Side-chain choices in a minibinder for a bacterial response regulator domain

An arginine in a loop, long and positively charged, was the most distinctive residue of this site, which also included a helical face bearing leucines and an aspartate. The target was a bacterial response regulatory domain-containing protein, and the binder a 79-residue minibinder that met it with two helices.

Target sequence: MAKILVVEDNENNTTLVRDILTLHGHEIIEAKNGEEGVKMAREAKPDLILMDIQMPVMDGFTAAKALRADPATKDIKIVGVTSYAMKGDKEKVLAAGFDLYIAKPINTRELPAQIKELLAKK

Starting binder: SALRRTIRLLKRLRRSLATQYAELKAQVKELKRKDRESGSKADKKDYRRQIRATQEQMRNIADYHASLGMEVAALEALL

The two are predicted to dock like this:
């Protein structure tokens, strides 16, 4: 069981992810944009961050780079969620420091296993 | 109790799945409109790919929603 920070500006998407992962025994904390997400990651030290890459205010790339630059948060697992991965988007996401990316719409049956697998890695 | 808490969580998830299904349905409608209005062969191919992927997830959500409904009914029978 893990503490997972969900960074997503769409309330319905956040609610869906929270309900799925809560059913699987995780504790969920939520941020509405990348700036809030970085702040909460520093304060709460979650085990994993599930982050929408395309957000207003601060996008997920900028947020991931900020997290990787800070020794307090640099090792937190970060999963990027993106609307559609064109060629080069995958490479850009991984180069920005994400550990995994997931294309929208999220596969609701696969998501818990994907999270569990990543949390099991060192 | 733990049984009643589990039933509540399953029912919440079912509502969240129904909301997501409605959003994806609206998204398919918008993509179909863009497909009809686009003059670009490349854009049309992309819209149609997105429609198929979205419809597949709608089916997955509907199946999951139904299976959770059966689970809720089974658990409620234990009360």
């Amino acid at each position: 069981m893990a503490k997972i920070l969900v960074v997503e500006d769409n309330e319905n998407n956040t609610t869906l992810v929270r309900d799925i992962l809560t059913l699987h025994g995780h504790e969920i904390i939520e941020a509405k944009n990348g700036e809030e997400g970085v702040k909460m990651a520093r304060e709460a030290k979650p085990d994993l961050i599930l982050m929408d890459i395309q957000m207003p205010v601060m996008d997920g790339f900028t947020a991931a780079k900020a997290l990787r630059a800070d020794p307090a948060t640099k090792d937190i697992k970060i999963v990027g969620v993106t609307s559609y991965a064109m060629k080069g988007d995958k490479e850009k996401v991984l180069a920005a420091g994400f550990d995994l990316y997931i294309a929208k719409p999220i596969n609701t049956r696969e998501l818990p296993a994907q999270i569990k697998e990543l949390l099991a890695k060192k | 109790s733990a049984l009643r808490r589990t039933i509540r969580l399953l029912k919440r998830l079912r509502r969240s799945l129904a909301t997501q299904y409605a959003e994806l349905k609206a998204q398919v409608k918008e993509l179909k409109r863009k497909d009809r209005e686009s003059g670009s062969k490349a854009d049309k191919k992309d819209y149609r790919r997105q429609i198929r992927a979205t419809q597949e997830q709608m089916r997955n959500i509907a199946d999951y929603h139904a299976s959770l409904g059966m689970e809720v009914a089974a658990l409620e029978a234990l009360l």

All structures and binding effects here came from computation, and none was measured. Each variant was made from, and compared with, the current lead, meaning the best design so far. Mutations always refer to the binder.

1. Seemingly, the Q20F variant had far higher predicted affinity than the starting design. On helix 1, glutamine had rested against target L16, whereas phenylalanine reached both L16 and T108. The ring probably buried more nonpolar surface by bridging the target's helix and loop. This variant became the current lead.

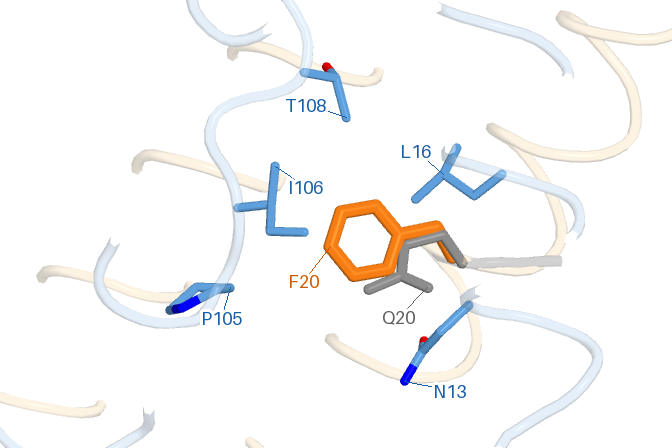
Q20F near target L16 and T108, with the old side chain gray, the new one orange and target residues blue. Here and below, any dashes link polar atoms that lie close in one sampled model; a bond that most other predictions lack is treated as absent in the text.

2. Predicted binding worsened with Y64F. Both rings lay against target T108 and R109 from helix 2, but contacts elsewhere disappeared, including a hydrogen bond from binder S67 to target R109. The hydroxyl may have suited this polar loop, and tyrosine stayed.

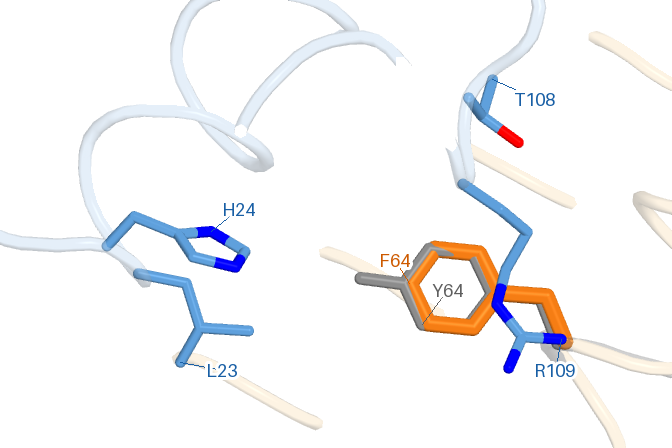
Y64F beside target T108 and R109.

3. When L13W was applied, binding was expected to weaken greatly. Leucine on helix 1 had nestled against target D19 and I20, while the variant could not be placed reliably. Tryptophan was perhaps too bulky for that space.

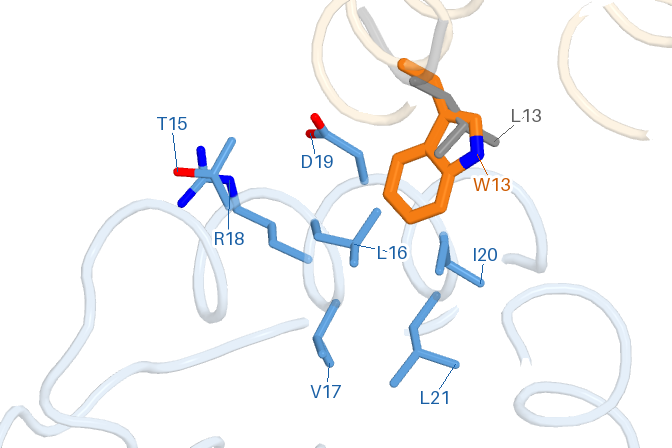
L13W laid onto the earlier pose, near target D19 and I20.

4. For R12Y with N60F, the computed verdict was strongly destabilizing for binding. Position 12 on helix 1 lost its positive charge and nearly all contact with the acidic target D19. F60 on helix 2 reached target R109, but three other binder residues lost contacts with target P105 or T108. Either mutation could have been responsible.

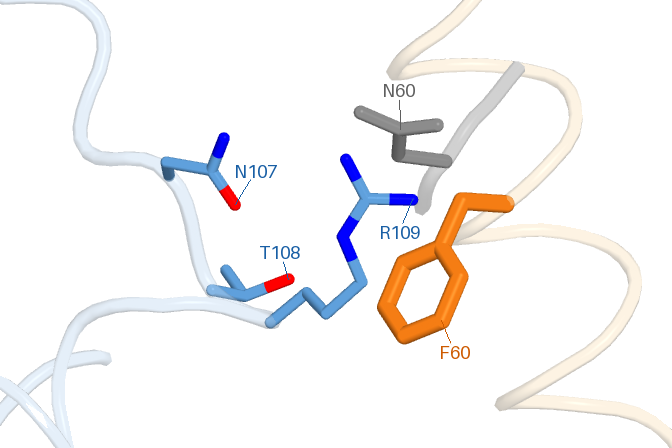
N60F beside target N107, T108 and R109.

5. By the model's reckoning, F20R with A62V made a far weaker binder than the current lead. No dependable pose emerged. Binder A62 had lacked steady target contact, so placing a charge beside target L16 was the likelier cause, although neither mutation was tested alone.

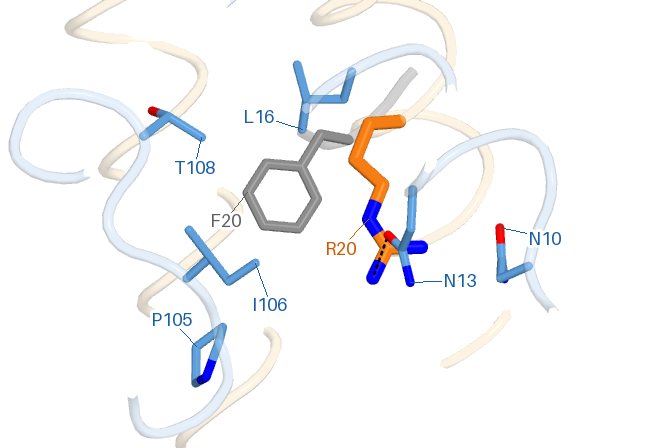
F20R near target L16, P105 and T108.

6. The L10K variant appeared to have higher predicted affinity. Lysine on helix 1 leaned on target L23 as leucine had, presumably through its hydrocarbon stem. Binder E23 gained contact with target N12, while binder S67 lost its hydrogen bond. These shifts did not clearly explain the gain, but K10 was carried forward.

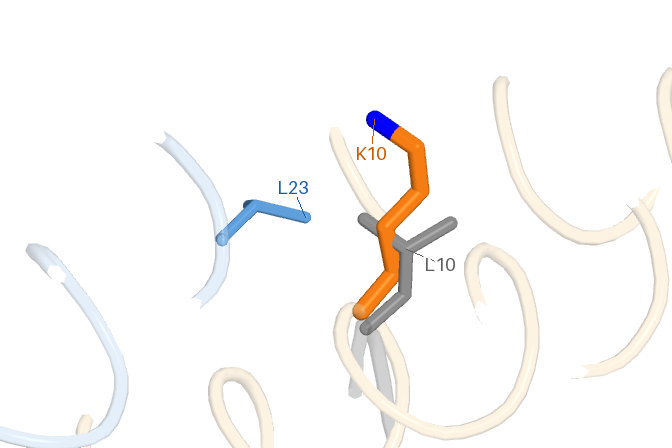
L10K beside target L23.

7. Modelled binding worsened sharply with L13Y. Where leucine had fitted against target D19 and I20, a second aromatic replacement left no trustworthy pose, again suggesting limited room.

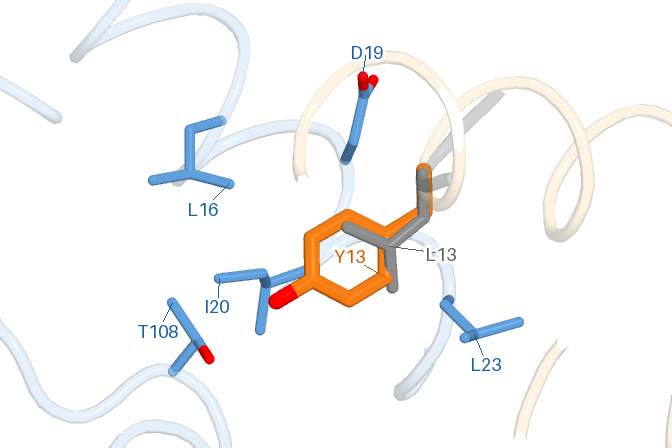
L13Y laid onto the earlier pose, near target D19 and I20.

8. With T54I and N60I applied, binding was predicted to strengthen. These helix 2 positions had only grazed target P105 and N107; now I54 packed against P105 and I60 against R109. Nonpolar side chains plausibly suited the proline ring and the arginine stem. Both mutations joined the current lead, their separate contributions unknown.

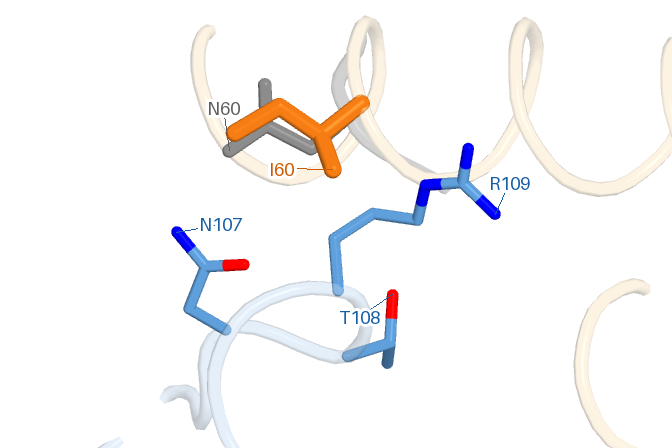
N60I beside target N107 and R109.

9. The pair Q57Y and Y64W was computed to be strongly destabilizing for binding. On helix 2, Y57 kept target P105 but traded N107 for a hydrogen bond to the I106 backbone, while W64 retained tyrosine's partners. Binder L17 and F20 both lost target T108, so the added bulk may have displaced helix 1.

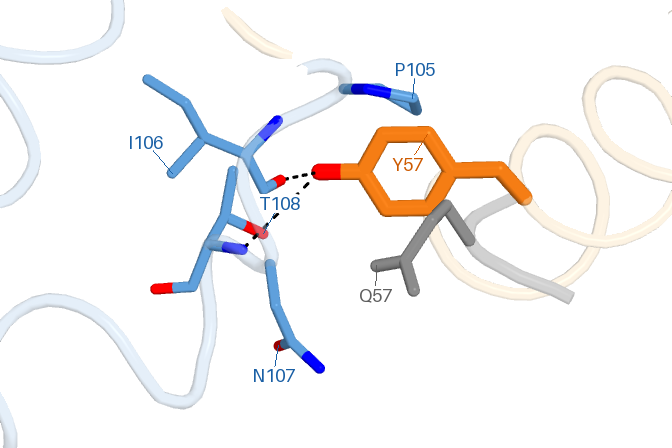
Q57Y near target P105, I106 and N107.

10. The model rated the S67D variant about as good a binder as the current lead. Serine on helix 2 had no steady partner, and aspartate formed a salt bridge with target R109. Binder I60 lost its contact with that arginine, however, possibly cancelling the benefit. The mutation was not kept.

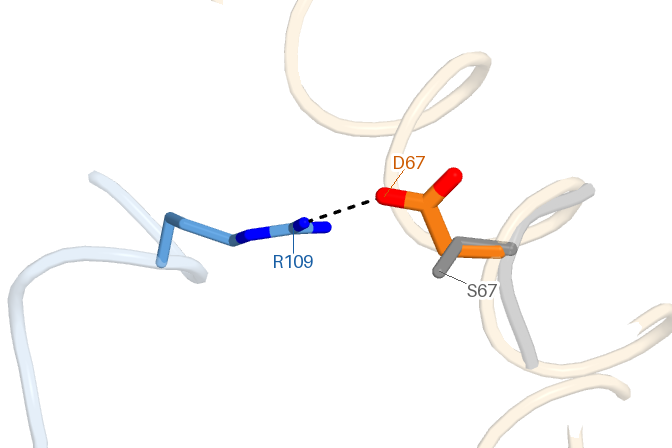
S67D beside target R109.

11. The Y64E variant's predicted affinity seemed far lower. Glutamate hydrogen-bonded to target T108, where tyrosine had packed, and still touched R109. Binder F20 and L24 lost target I106 and P105, respectively. A complementary charge was apparently no substitute for the ring's broad surface.

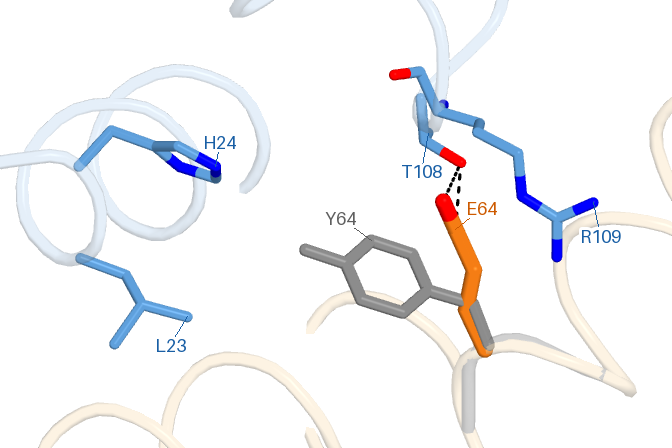
Y64E beside target T108 and R109.

12. Computed binding worsened greatly with S16T and Y64R. Serine on helix 1 had hydrogen-bonded to target D19, and tyrosine had covered T108 and R109; the variant had no reliable placement. Repulsion between arginines or crowding by the branched threonine could have contributed.

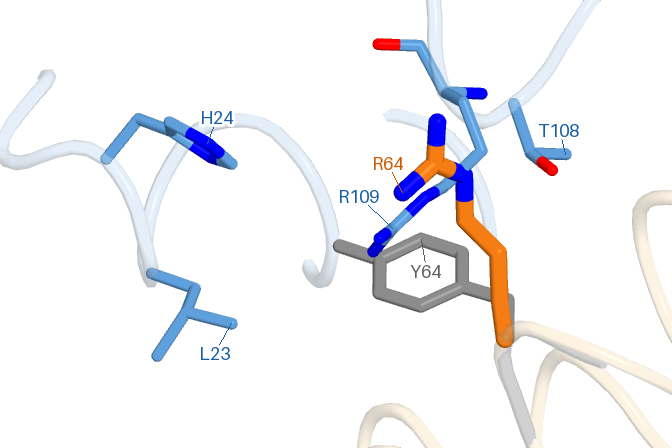
Y64R laid onto the earlier pose, near target T108 and R109.

13. When Q57Y and L68Y were applied, binding was expected to weaken severely. Y57 lost target N107, and position 68 on helix 2 went from brushing target L23 to engaging T108 and R109. The binder shifted, its L17 and F20 left target T108, and its K10 approached the like-charged target R109. The new contacts seemingly came at the expense of better ones.

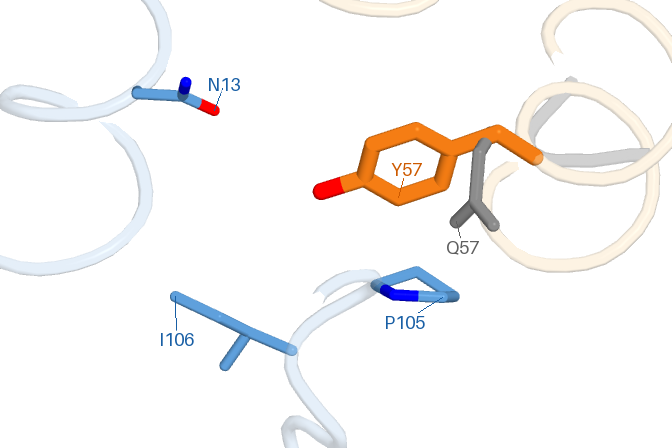
Q57Y near target P105 and I106, with the old binder laid onto the new pose.

14. For R5Y with S16V, the predicted verdict was destabilizing for binding. Position 5 on helix 1 hardly reached target T22 in either form. Valine touched target T15 and L16 but could not supply serine's hydrogen bond to D19, a plausible cause that this pair did not isolate.

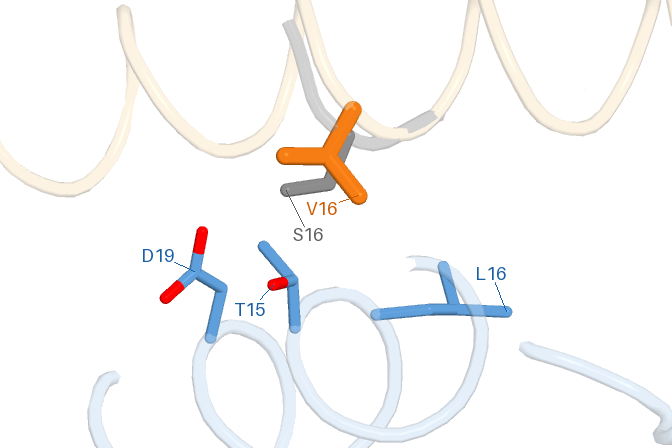
S16V beside target T15, L16 and D19.

15. By the model's reckoning, I61A with S67M made a stronger binder. Position 61 on helix 2 only skimmed target T108 before and after, while methionine added packing against R109. Its flexible, nonpolar chain may have suited the arginine stem, though the smaller alanine could also have helped. Both mutations entered the current lead.

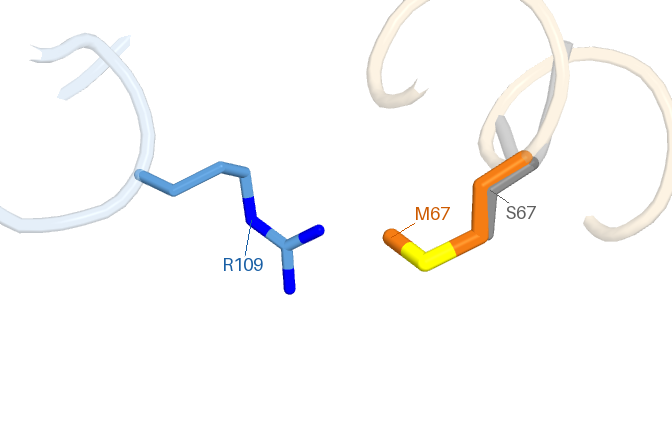
S67M beside target R109.

16. The variant with I60L and Y64E appeared far lower in predicted affinity. Leucine lost target R109 and scarcely reached N107, while glutamate offered only a hydrogen bond to T108. Both positions thus gave up their packing on the loop, and Y64E had already been damaging alone.

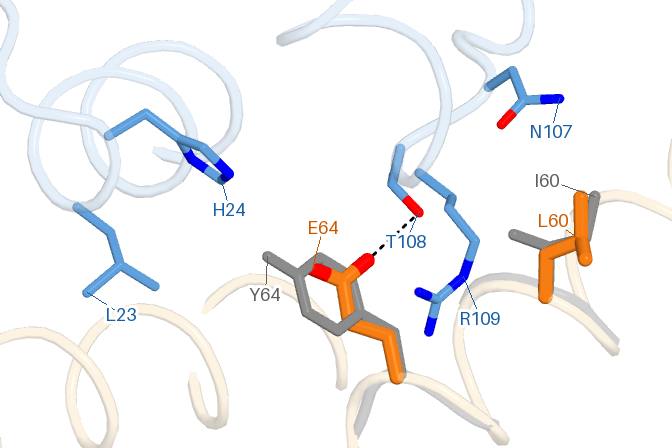
Y64E and I60L near target N107, T108 and R109.

17. Predicted binding fell steeply with L13N, and no credible pose remained. Asparagine is close to leucine in size but polar, so the spot beside target D19 and I20 probably required nonpolar character as well as modest bulk.

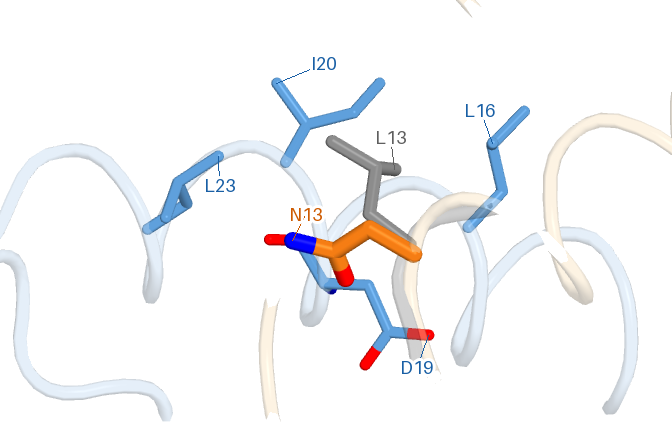
L13N laid onto the earlier pose, near target D19 and I20.

18. With E23A applied, binding was expected to persist about unchanged. Alanine gave up both the packing and the hydrogen bond that this helix 1 glutamate had made with target N12. Competition from water may have made that polar contact worth little. The current lead kept E23.

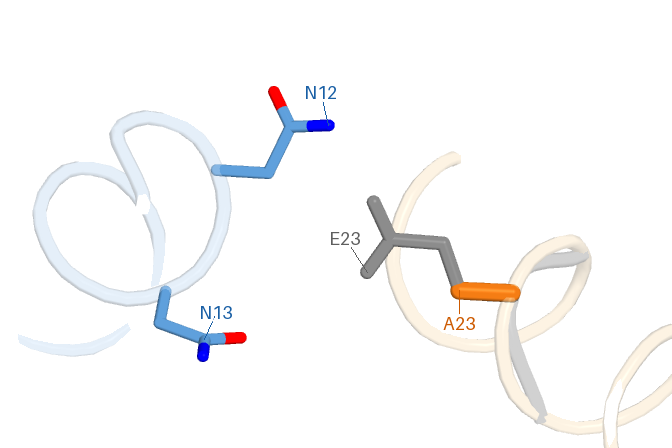
E23A beside target N12 and N13.

19. The pair Q57D and L68T was computed to be strongly destabilizing for binding. The shorter aspartate kept target P105 but lost N107, and threonine made no lasting contact where leucine had brushed L23. Binder R12, E23 and Y64 also lost contacts, suggesting a wider loosening that could not be assigned to either mutation.

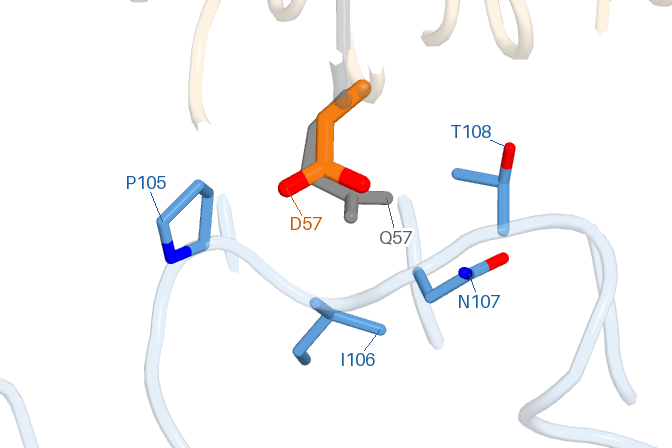
Q57D near target P105 and N107.

The best design overall was variant 15, predicted to bind far better than the start and modelled with a confident interface. It carried L10K, Q20F, T54I, N60I, I61A and S67M.

Final binder: SALRRTIRLKKRLRRSLATFYAELKAQVKELKRKDRESGSKADKKDYRRQIRAIQEQMRIAADYHAMLGMEVAALEALL

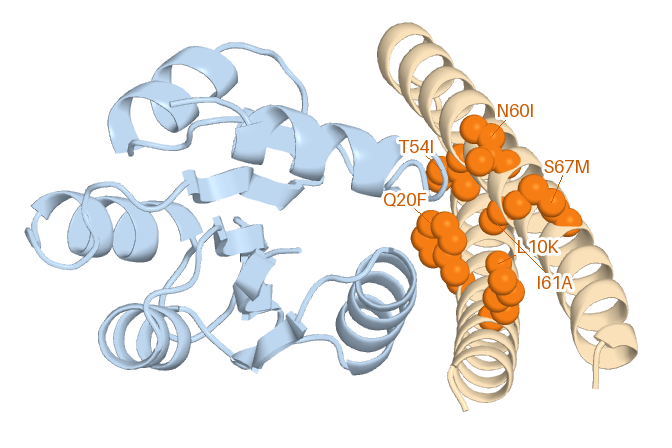
The final complex, with the target pale blue, the binder pale orange and side chains that differ from the start as orange spheres.

On binder helix 1, the predictions favored phenylalanine at 20, spanning target L16, P105 and T108, and leucine at 13, against target D19 and I20. Lysine was preferred to leucine at 10. Less certainly, they favored a small hydrogen-bonding serine at 16 and arginine at 12, both facing target D19, while the glutamate at 23 appeared dispensable.

On binder helix 2, they favored tyrosine at 64 over target T108 and R109. Paired mutations also pointed to glutamine at 57 and to nonpolar side chains at 54, against target P105, and at 60 and 67, against target R109. The choices to avoid were aromatic or polar residues at 13, replacements for tyrosine at 64, and probably a charge at 20 or a bulky ring at 57. Around the target's loop arginine, the predictions favored packing over simply offering an opposite charge.